The target is a four helix bundle protein from Candidatus Peribacteria.

Target sequence: MHIRMHEKLIVWQESHKLCVWVYQLTGKFPDRERFGLITQMQRASFSVSANIAEGNRRRTTRDKIRFLNISAASLEEVHSGFFLAKDLQYISLEEFHKTDIFINRVSYLLMRFTIALKNV

Starting binder sequence: MSEETEAFLTLLSDLRTMAKYAVDDDLLDKIADNADAIVDDADDYDDVDQELVEEAKAAVLKAIAKRKRKRRARR

Folding the sequences together gives this model.
Amino acid sequence: MHIRMHEKLIVWQESHKLCVWVYQLTGKFPDRERFGLITQMQRASFSVSANIAEGNRRRTTRDKIRFLNISAASLEEVHSGFFLAKDLQYISLEEFHKTDIFINRVSYLLMRFTIALKNV
Amino acid sequence: MSEETEAFLTLLSDLRTMAKYAVDDDLLDKIADNADAIVDDADDYDDVDQELVEEAKAAVLKAIAKRKRKRRARR
């Protein structure tokens, strides 16, 4: 069963939306984090979408899955950063909850896409 | 406008927004590379308006250039 191009675009689109959210939200972090937590989270969130795109360009299923696994690991790095941002009070509990839901949605879509590739 | 064109335009619009908040030139360069890659991927779709997608990429590159100028003005 081939993954339709529509489904491939959905996980990629949602990862981009997450990146926009991370970039915007880190904008309110204190300037002392500019080369610390802000840089780390912006880089990690970009890596989520970039590795989905790279996997899409690979020829073999094994390579595709390798890049999707890197994307998932980057997503966990973003998630860890948000836990820290919450504990440091850079974001509200409401902002953290919204972000957690968003991250879990992207994680779910990544998992579905990876499973679909394994069953092809 | 096709759903696929709209999807690619949204991806490029997201990159344009990210460029406004990017904290270093390395991230801005990665955003530019991703914009190029999005345009390349759009070529695989018969019903995508390639001219609109190219125009959206140009807007990303302009936002990157503006952000780099703004960051150079910082101490």

All structures and binding outcomes here are computer predictions, not measurements.

## Design 1

Does L11F in the binder do anything to binding?

Prediction: Yes, it strengthens it greatly. On helix 1, L11 lies against target W12, Q13 and H16. Phenylalanine keeps the backbone hydrogen bond to H16 but trades packing there for contact with E7. The larger ring may fill this surface better, although the binder's salt bridges to target R43 from D26 and to R57 from D41 disappear. This becomes the working design.

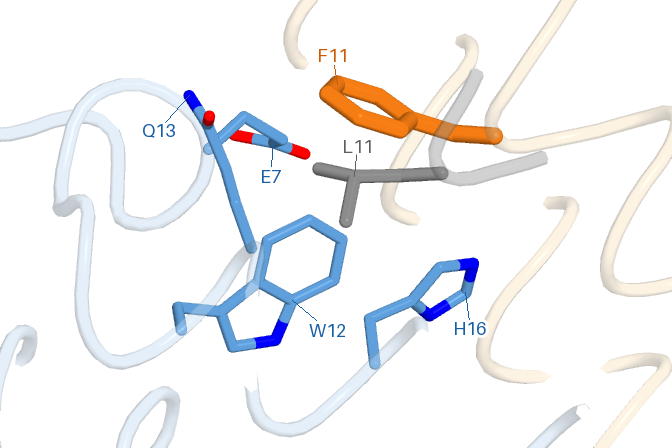
L11F beside target E7, W12, Q13 and H16, with the old side chain gray, the new one orange and target residues blue. These views use one predicted model apiece and draw its polar contacts as dashes; the text counts only contacts that most of the models share.

## Design 2

If the working design acquires A7S+K30D, which way would binding move?

Prediction: Upward, most likely. Position 7 on helix 1 has no lasting target contact before or after, and position 30 on helix 2 stays against target F46. The contacts don't explain the gain, though a negative charge may suit the nearby target R43. Both mutations are carried forward.

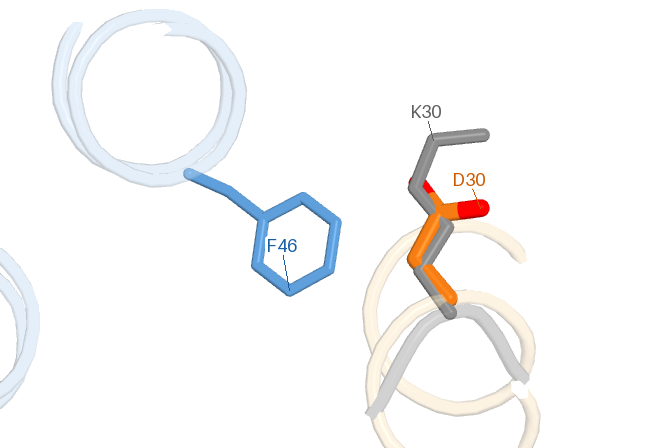
K30D beside target F46.

## Design 3

Does the F11M+D30E variant hold the target more tightly?

Prediction: Seemingly not; its grip loosens sharply. Methionine gives up target E7 and lies against H16, while the longer E30 adds a salt bridge to target R43. Elsewhere, binder E4 loses its salt bridge to target K8, and binder D14 its hydrogen bond to H16. Neither mutation can be blamed alone, and both are dropped.

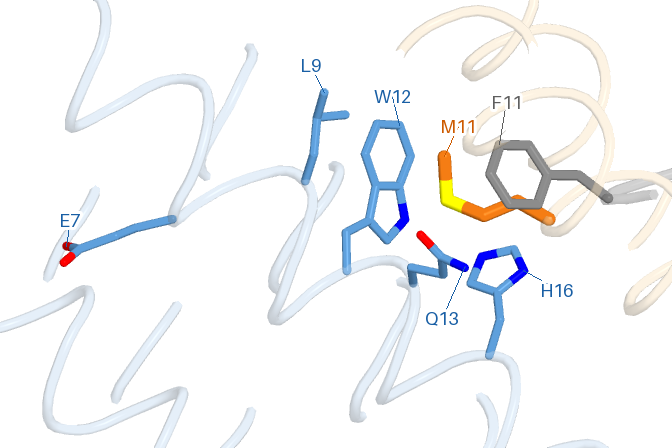
F11M with target E7, L9, W12, Q13 and H16.

## Design 4

What's the binding verdict on I38V?

Prediction: Unfavorable, with much weaker binding. On helix 2, I38 only grazes target E7; the smaller valine meets M5 instead. Binder F8 and F11 both lose E7, and F11 also loses Q13, suggesting that position 38 helps seat helix 1. Isoleucine stays.

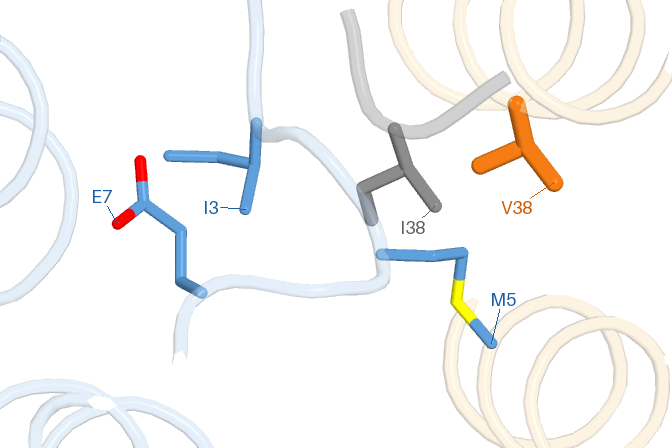
I38V near target I3, M5 and E7.

## Design 5

Does the E4T+D14S+D30A+A37I variant hold the target as well as the working design?

Prediction: No, far less well. On helix 1, T4 forfeits the salt bridge to target K8, and S14 loses the hydrogen bond to H16, only skimming H16 and V20. On helix 2, A30 retains target F46 and I37 reaches R57. Losing polar bonds may be costly, but no single cause is isolated. The set is discarded.

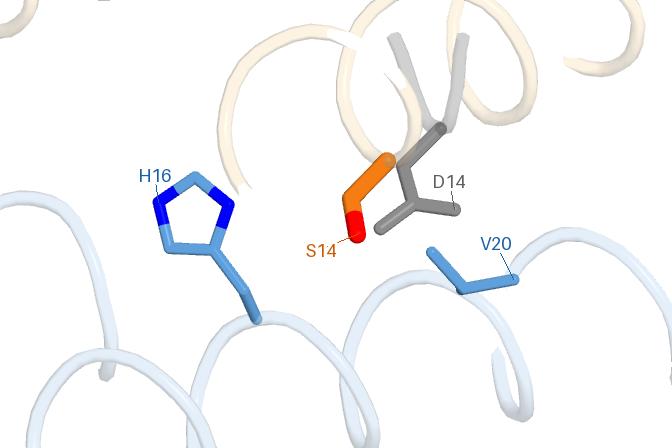
D14S beside target H16 and V20.

## Design 6

Does F8Y+M18I affect binding at all?

Prediction: Yes, it weakens it greatly. Both sit on helix 1. Position 8 shifts from target E7 to L9. Methionine 18 spans target C19, V20, Y23 and F46, whereas the shorter, branched isoleucine misses F46. The salt bridge from binder E4 to target K8 also breaks. Either mutation could be responsible, and neither is kept.

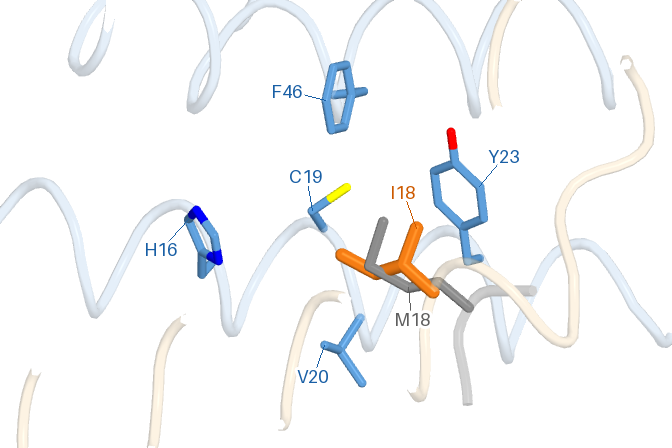
M18I among target H16, C19, V20, Y23 and F46.

## Design 7

Were the working design to gain E4T+M18I, where would binding go?

Prediction: Most likely far downward. Uncharged T4 cannot form the salt bridge to target K8, and I18 again falls short of F46. Binder F11 also loses its backbone hydrogen bond to target H16. These losses plausibly add up, and the working design stands.

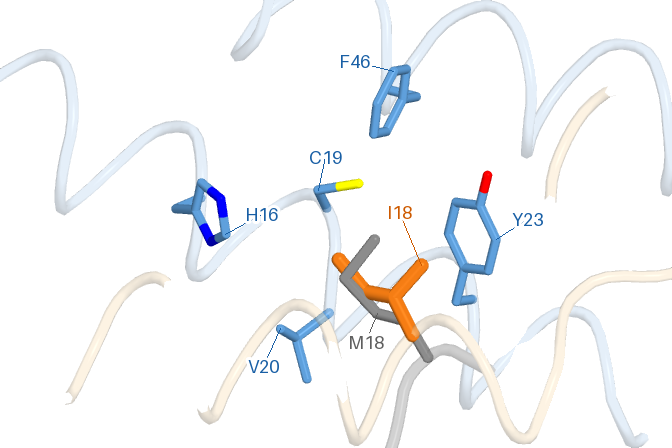
M18I with target H16, C19, V20, Y23 and F46.

## Design 8

Does F8M+A22V give a tighter hold on the target?

Prediction: Seemingly not; the hold is far looser. Beforehand, binder F8 touches target E7, and A22, in the loop after helix 1, rests against target Y23. The variant has no reliable modelled placement, so its contacts are unknown. A branched side chain might crowd the loop, but F8M could also be responsible. Both are dropped.

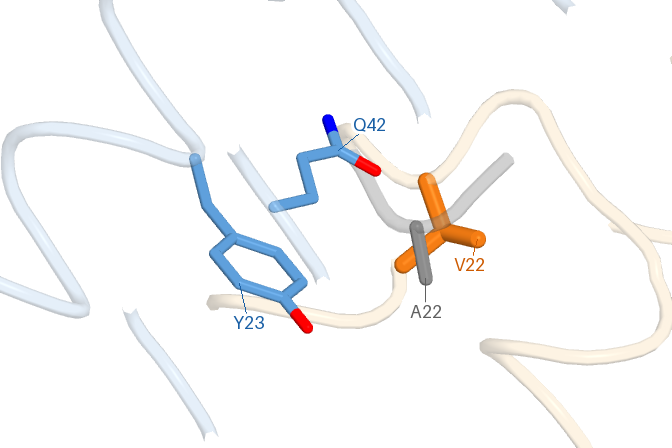
A22V near target Y23 and Q42.

## Design 9

What's the verdict on A22I+I38K?

Prediction: Unfavorable, by a wide margin. Isoleucine adds bulk where alanine meets target Y23, and lysine puts a charge in place of the hydrophobic I38 near target E7. Either could disturb the fit, but no dependable bound arrangement emerges to tell them apart. Neither is adopted.

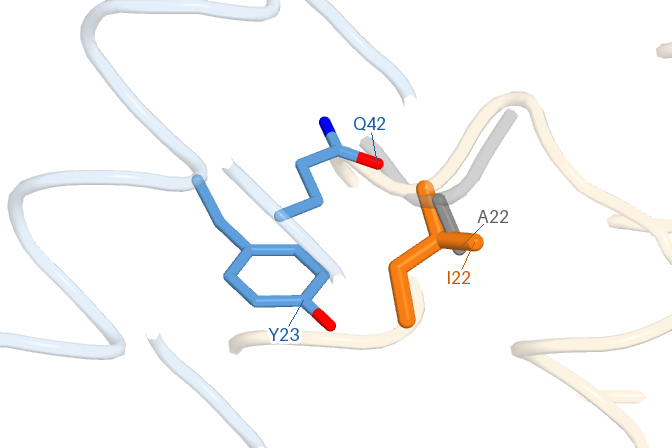
A22I near target Y23 and Q42.

## Design 10

With F11L+D14S+N34H+A37I, does the binder hold on as well as before?

Prediction: Yes, and even better. L11 returns to packing against target W12, Q13 and H16. S14 touches H16 but gives up aspartate's hydrogen bond there and its V20 contact. On helix 2, N34 meets only target F46, while histidine also lies against W12 and hydrogen bonds to W12, H16 and S49. I37 brushes target W12, A53 and R57.

Histidine's ring, able both to pack and to hydrogen bond, is a plausible contributor, though the mutations arrive together. All four enter the working design.

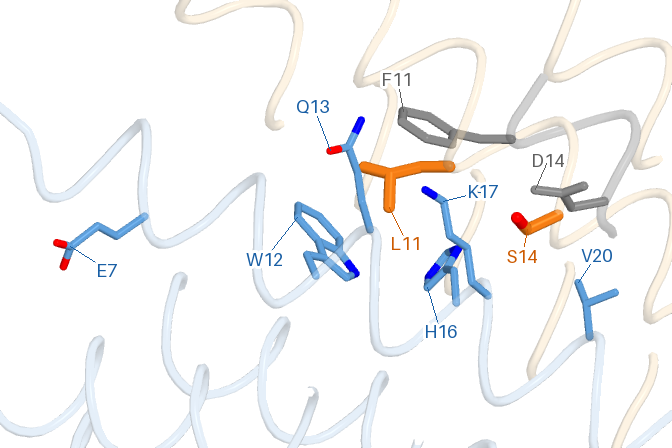
F11L and D14S with target E7, W12, Q13, H16, K17 and V20.

## Design 11

Does D30I make any difference to binding?

Prediction: Yes, it weakens it severely. Binder D30 lies against target F46, which might seem to invite a hydrophobic residue, yet the variant finds no convincing position on the target. Losing the negative charge near target R43, or adding branched bulk, may be the cost. Aspartate stays.

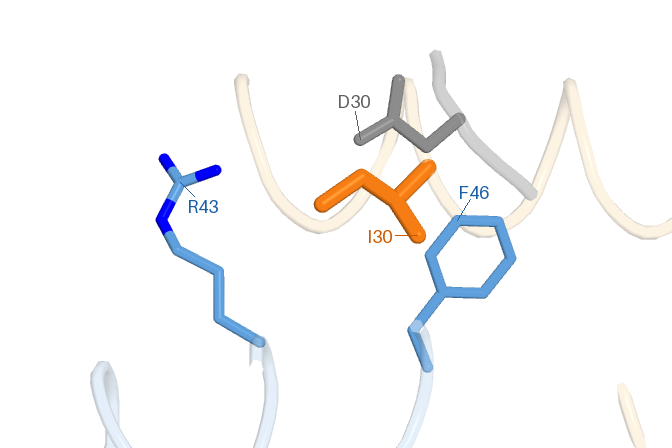
D30I near target R43 and F46.

## Design 12

Suppose the working design takes on Y45F: which way does binding move?

Prediction: Probably nowhere. Y45, in the loop after helix 2, touches target M5 and L9. Without the hydroxyl, the ring makes no persistent contact, so these peripheral interactions appear dispensable. The working design is unchanged.

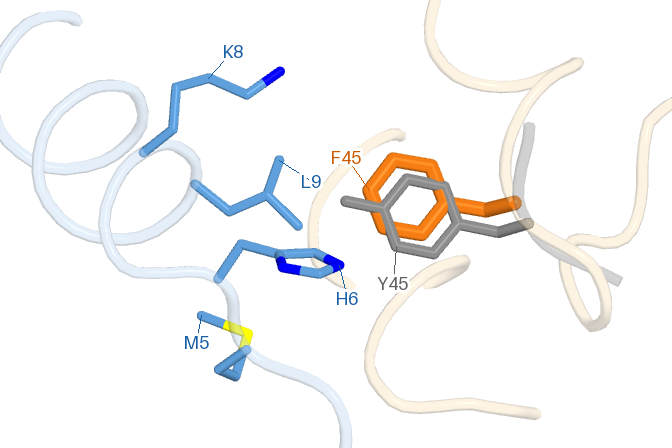
Y45F near target M5, H6, K8 and L9.

## Design 13

Does E4T+M18I tighten the current working design's grip?

Prediction: Seemingly not; the grip stays similar. Binder E4 now merely brushes target L9, so threonine has no salt bridge to lose. M18 no longer reaches target F46, and isoleucine preserves its contacts with C19, V20 and Y23. That may be why a pair so costly in Design 7 is tolerated here. It is not carried forward.

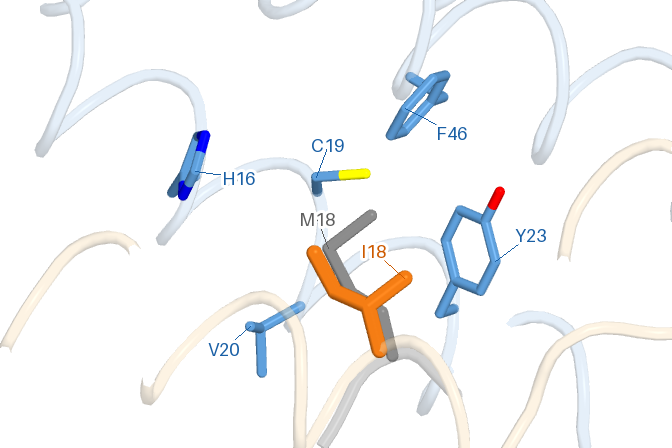
M18I beside target H16, C19, V20, Y23 and F46.

## Design 14

What's the binding verdict on I37M?

Prediction: Indifferent, with no real change. Binder I37 lightly touches target W12, A53 and R57; flexible methionine settles more fully against A53 and R57. Extra packing at this edge seems to add little, and isoleucine remains.

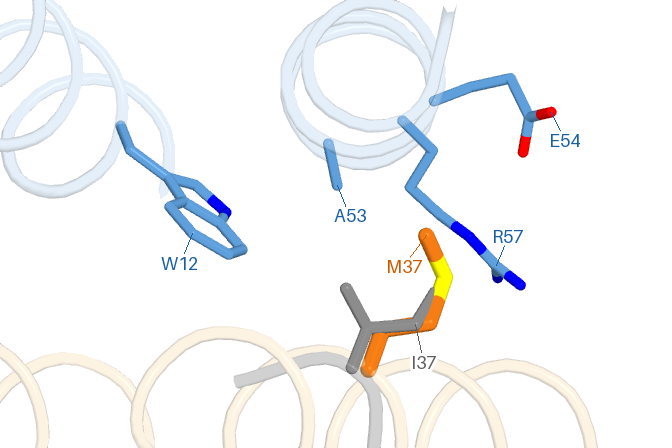
I37M with target W12, A53, E54 and R57.

## Design 15

Does the H34S variant hold the target as well as before?

Prediction: No, it holds less well. Serine retains target F46 but loses histidine's packing against W12 and its hydrogen bonds to W12, H16 and S49, presumably because it is too short. This single mutation supports a real contribution from H34, which is retained.

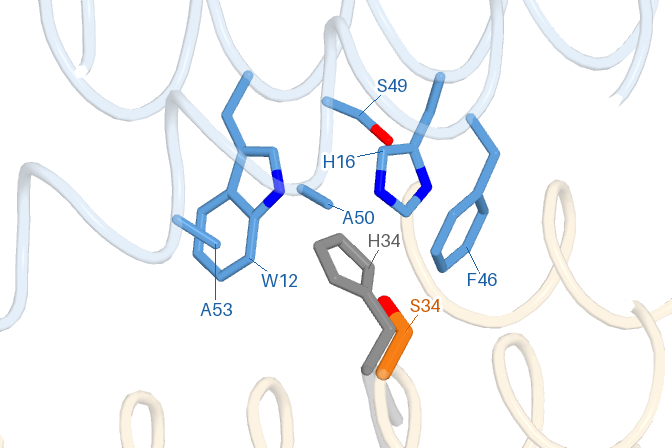
H34S among target W12, H16, F46, S49, A50 and A53.

## Design 16

Does I38F do anything to binding?

Prediction: Yes, it weakens it greatly. Binder I38 now rests against target W12, and phenylalanine extends to H16 as well. Meanwhile, binder L11 and S14 lose their respective backbone hydrogen bond and packing with H16, and binder H34 loses its hydrogen bond to W12. With valine also costly earlier, this position seems to need a close fit in size and shape. I38 stays.

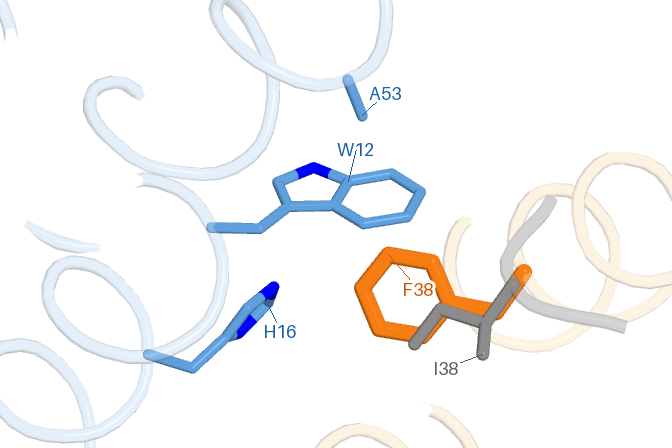
I38F beside target W12, H16 and A53.

## Design 17

If the working design picks up E6Q+L11I+S14P+A22K, where would binding head?

Prediction: Steeply downward, most likely. Beforehand, binder E6 grazes target Q13, L11 and S14 meet H16, and A22 meets Y23. Afterward, no trustworthy complex is modelled. Proline could distort helix 1 and lysine could crowd the loop, but the effects cannot be separated. None is kept.

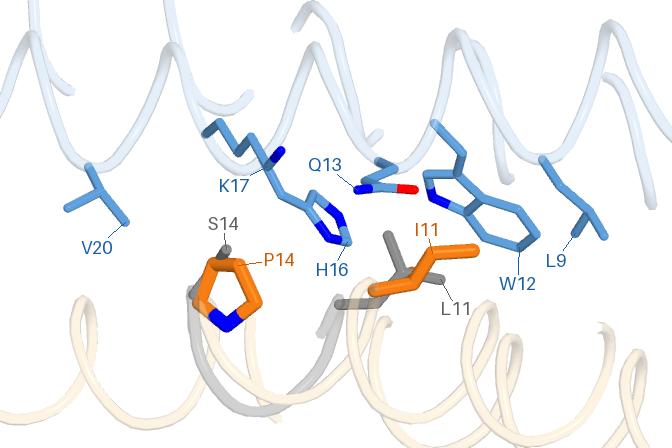
L11I and S14P with target L9, W12, Q13, H16, K17 and V20.

## Design 18

Does the F8H variant cling more tightly?

Prediction: Seemingly not; its grip is about the same. Both rings lie against target L9, suggesting that binder position 8 accepts a smaller, more polar ring. The working design keeps phenylalanine.

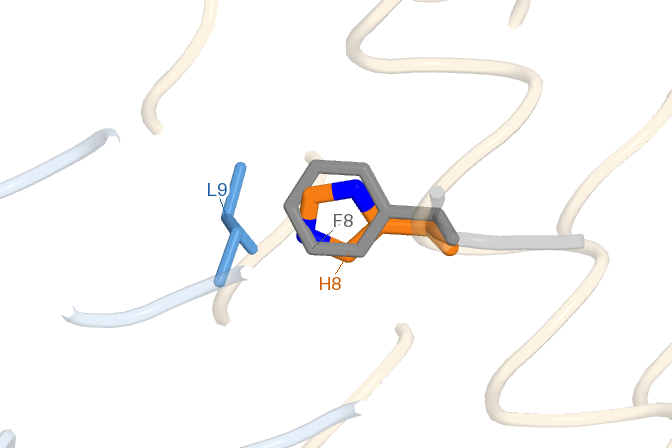
F8H beside target L9.

## Design 19

What's the verdict on I37T?

Prediction: Indifferent, with binding essentially unchanged. Threonine loses the faint contact with target W12 and still skims A53 and R57. As with methionine, this edge position appears permissive. The mutation is not adopted.

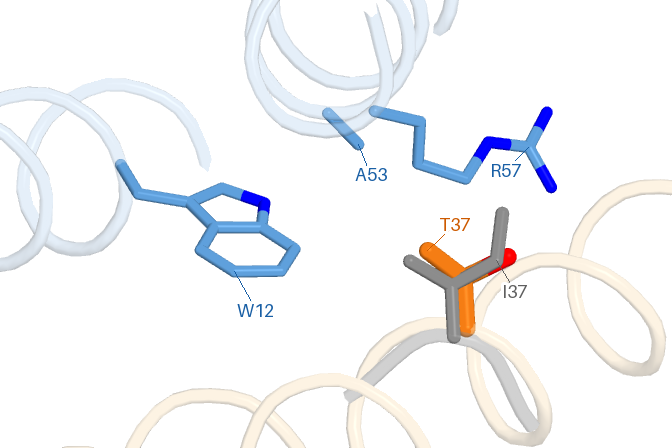
I37T near target W12, A53 and R57.

## The best design

Design 10 is the best overall, with far stronger predicted binding than the start. It carries A7S+D14S+K30D+N34H+A37I, with position 11 back to leucine.

Final binder sequence: MSEETESFLTLLSSLRTMAKYAVDDDLLDDIADHADIIVDDADDYDDVDQELVEEAKAAVLKAIAKRKRKRRARR

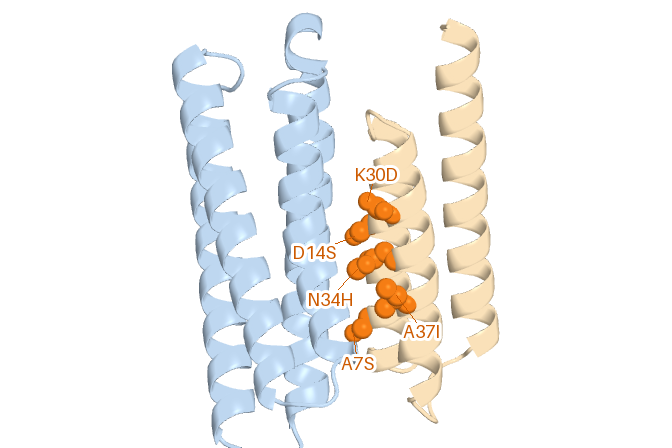
The final complex, with the target pale blue, the binder pale orange and side chains that differ from the start as orange spheres.

## What the target wants

The predictions favor a binder that surrounds target W12 and H16. That means leucine or, in the earlier setting, phenylalanine at binder position 11, histidine at 34 for packing and hydrogen bonds, and isoleucine at 38. Aspartate is favored at 30, beside target F46, and methionine or isoleucine at 18 covers target C19, V20 and Y23 in the final setting.

Binder Y21 and V23 form backbone hydrogen bonds to target Q42, and binder D24 pairs with target R43, though none of these positions is varied. Binder positions 8, 37 and 45 tolerate the single substitutions tried.

The predictions argue against shrinking or enlarging I38, serine at 34 and isoleucine at 30. Larger residues at 22 and proline at 14 also look risky, though they appear only alongside other mutations. Extra contacts alone do not ensure better predicted binding, especially when they displace hydrogen bonds around target W12 and H16.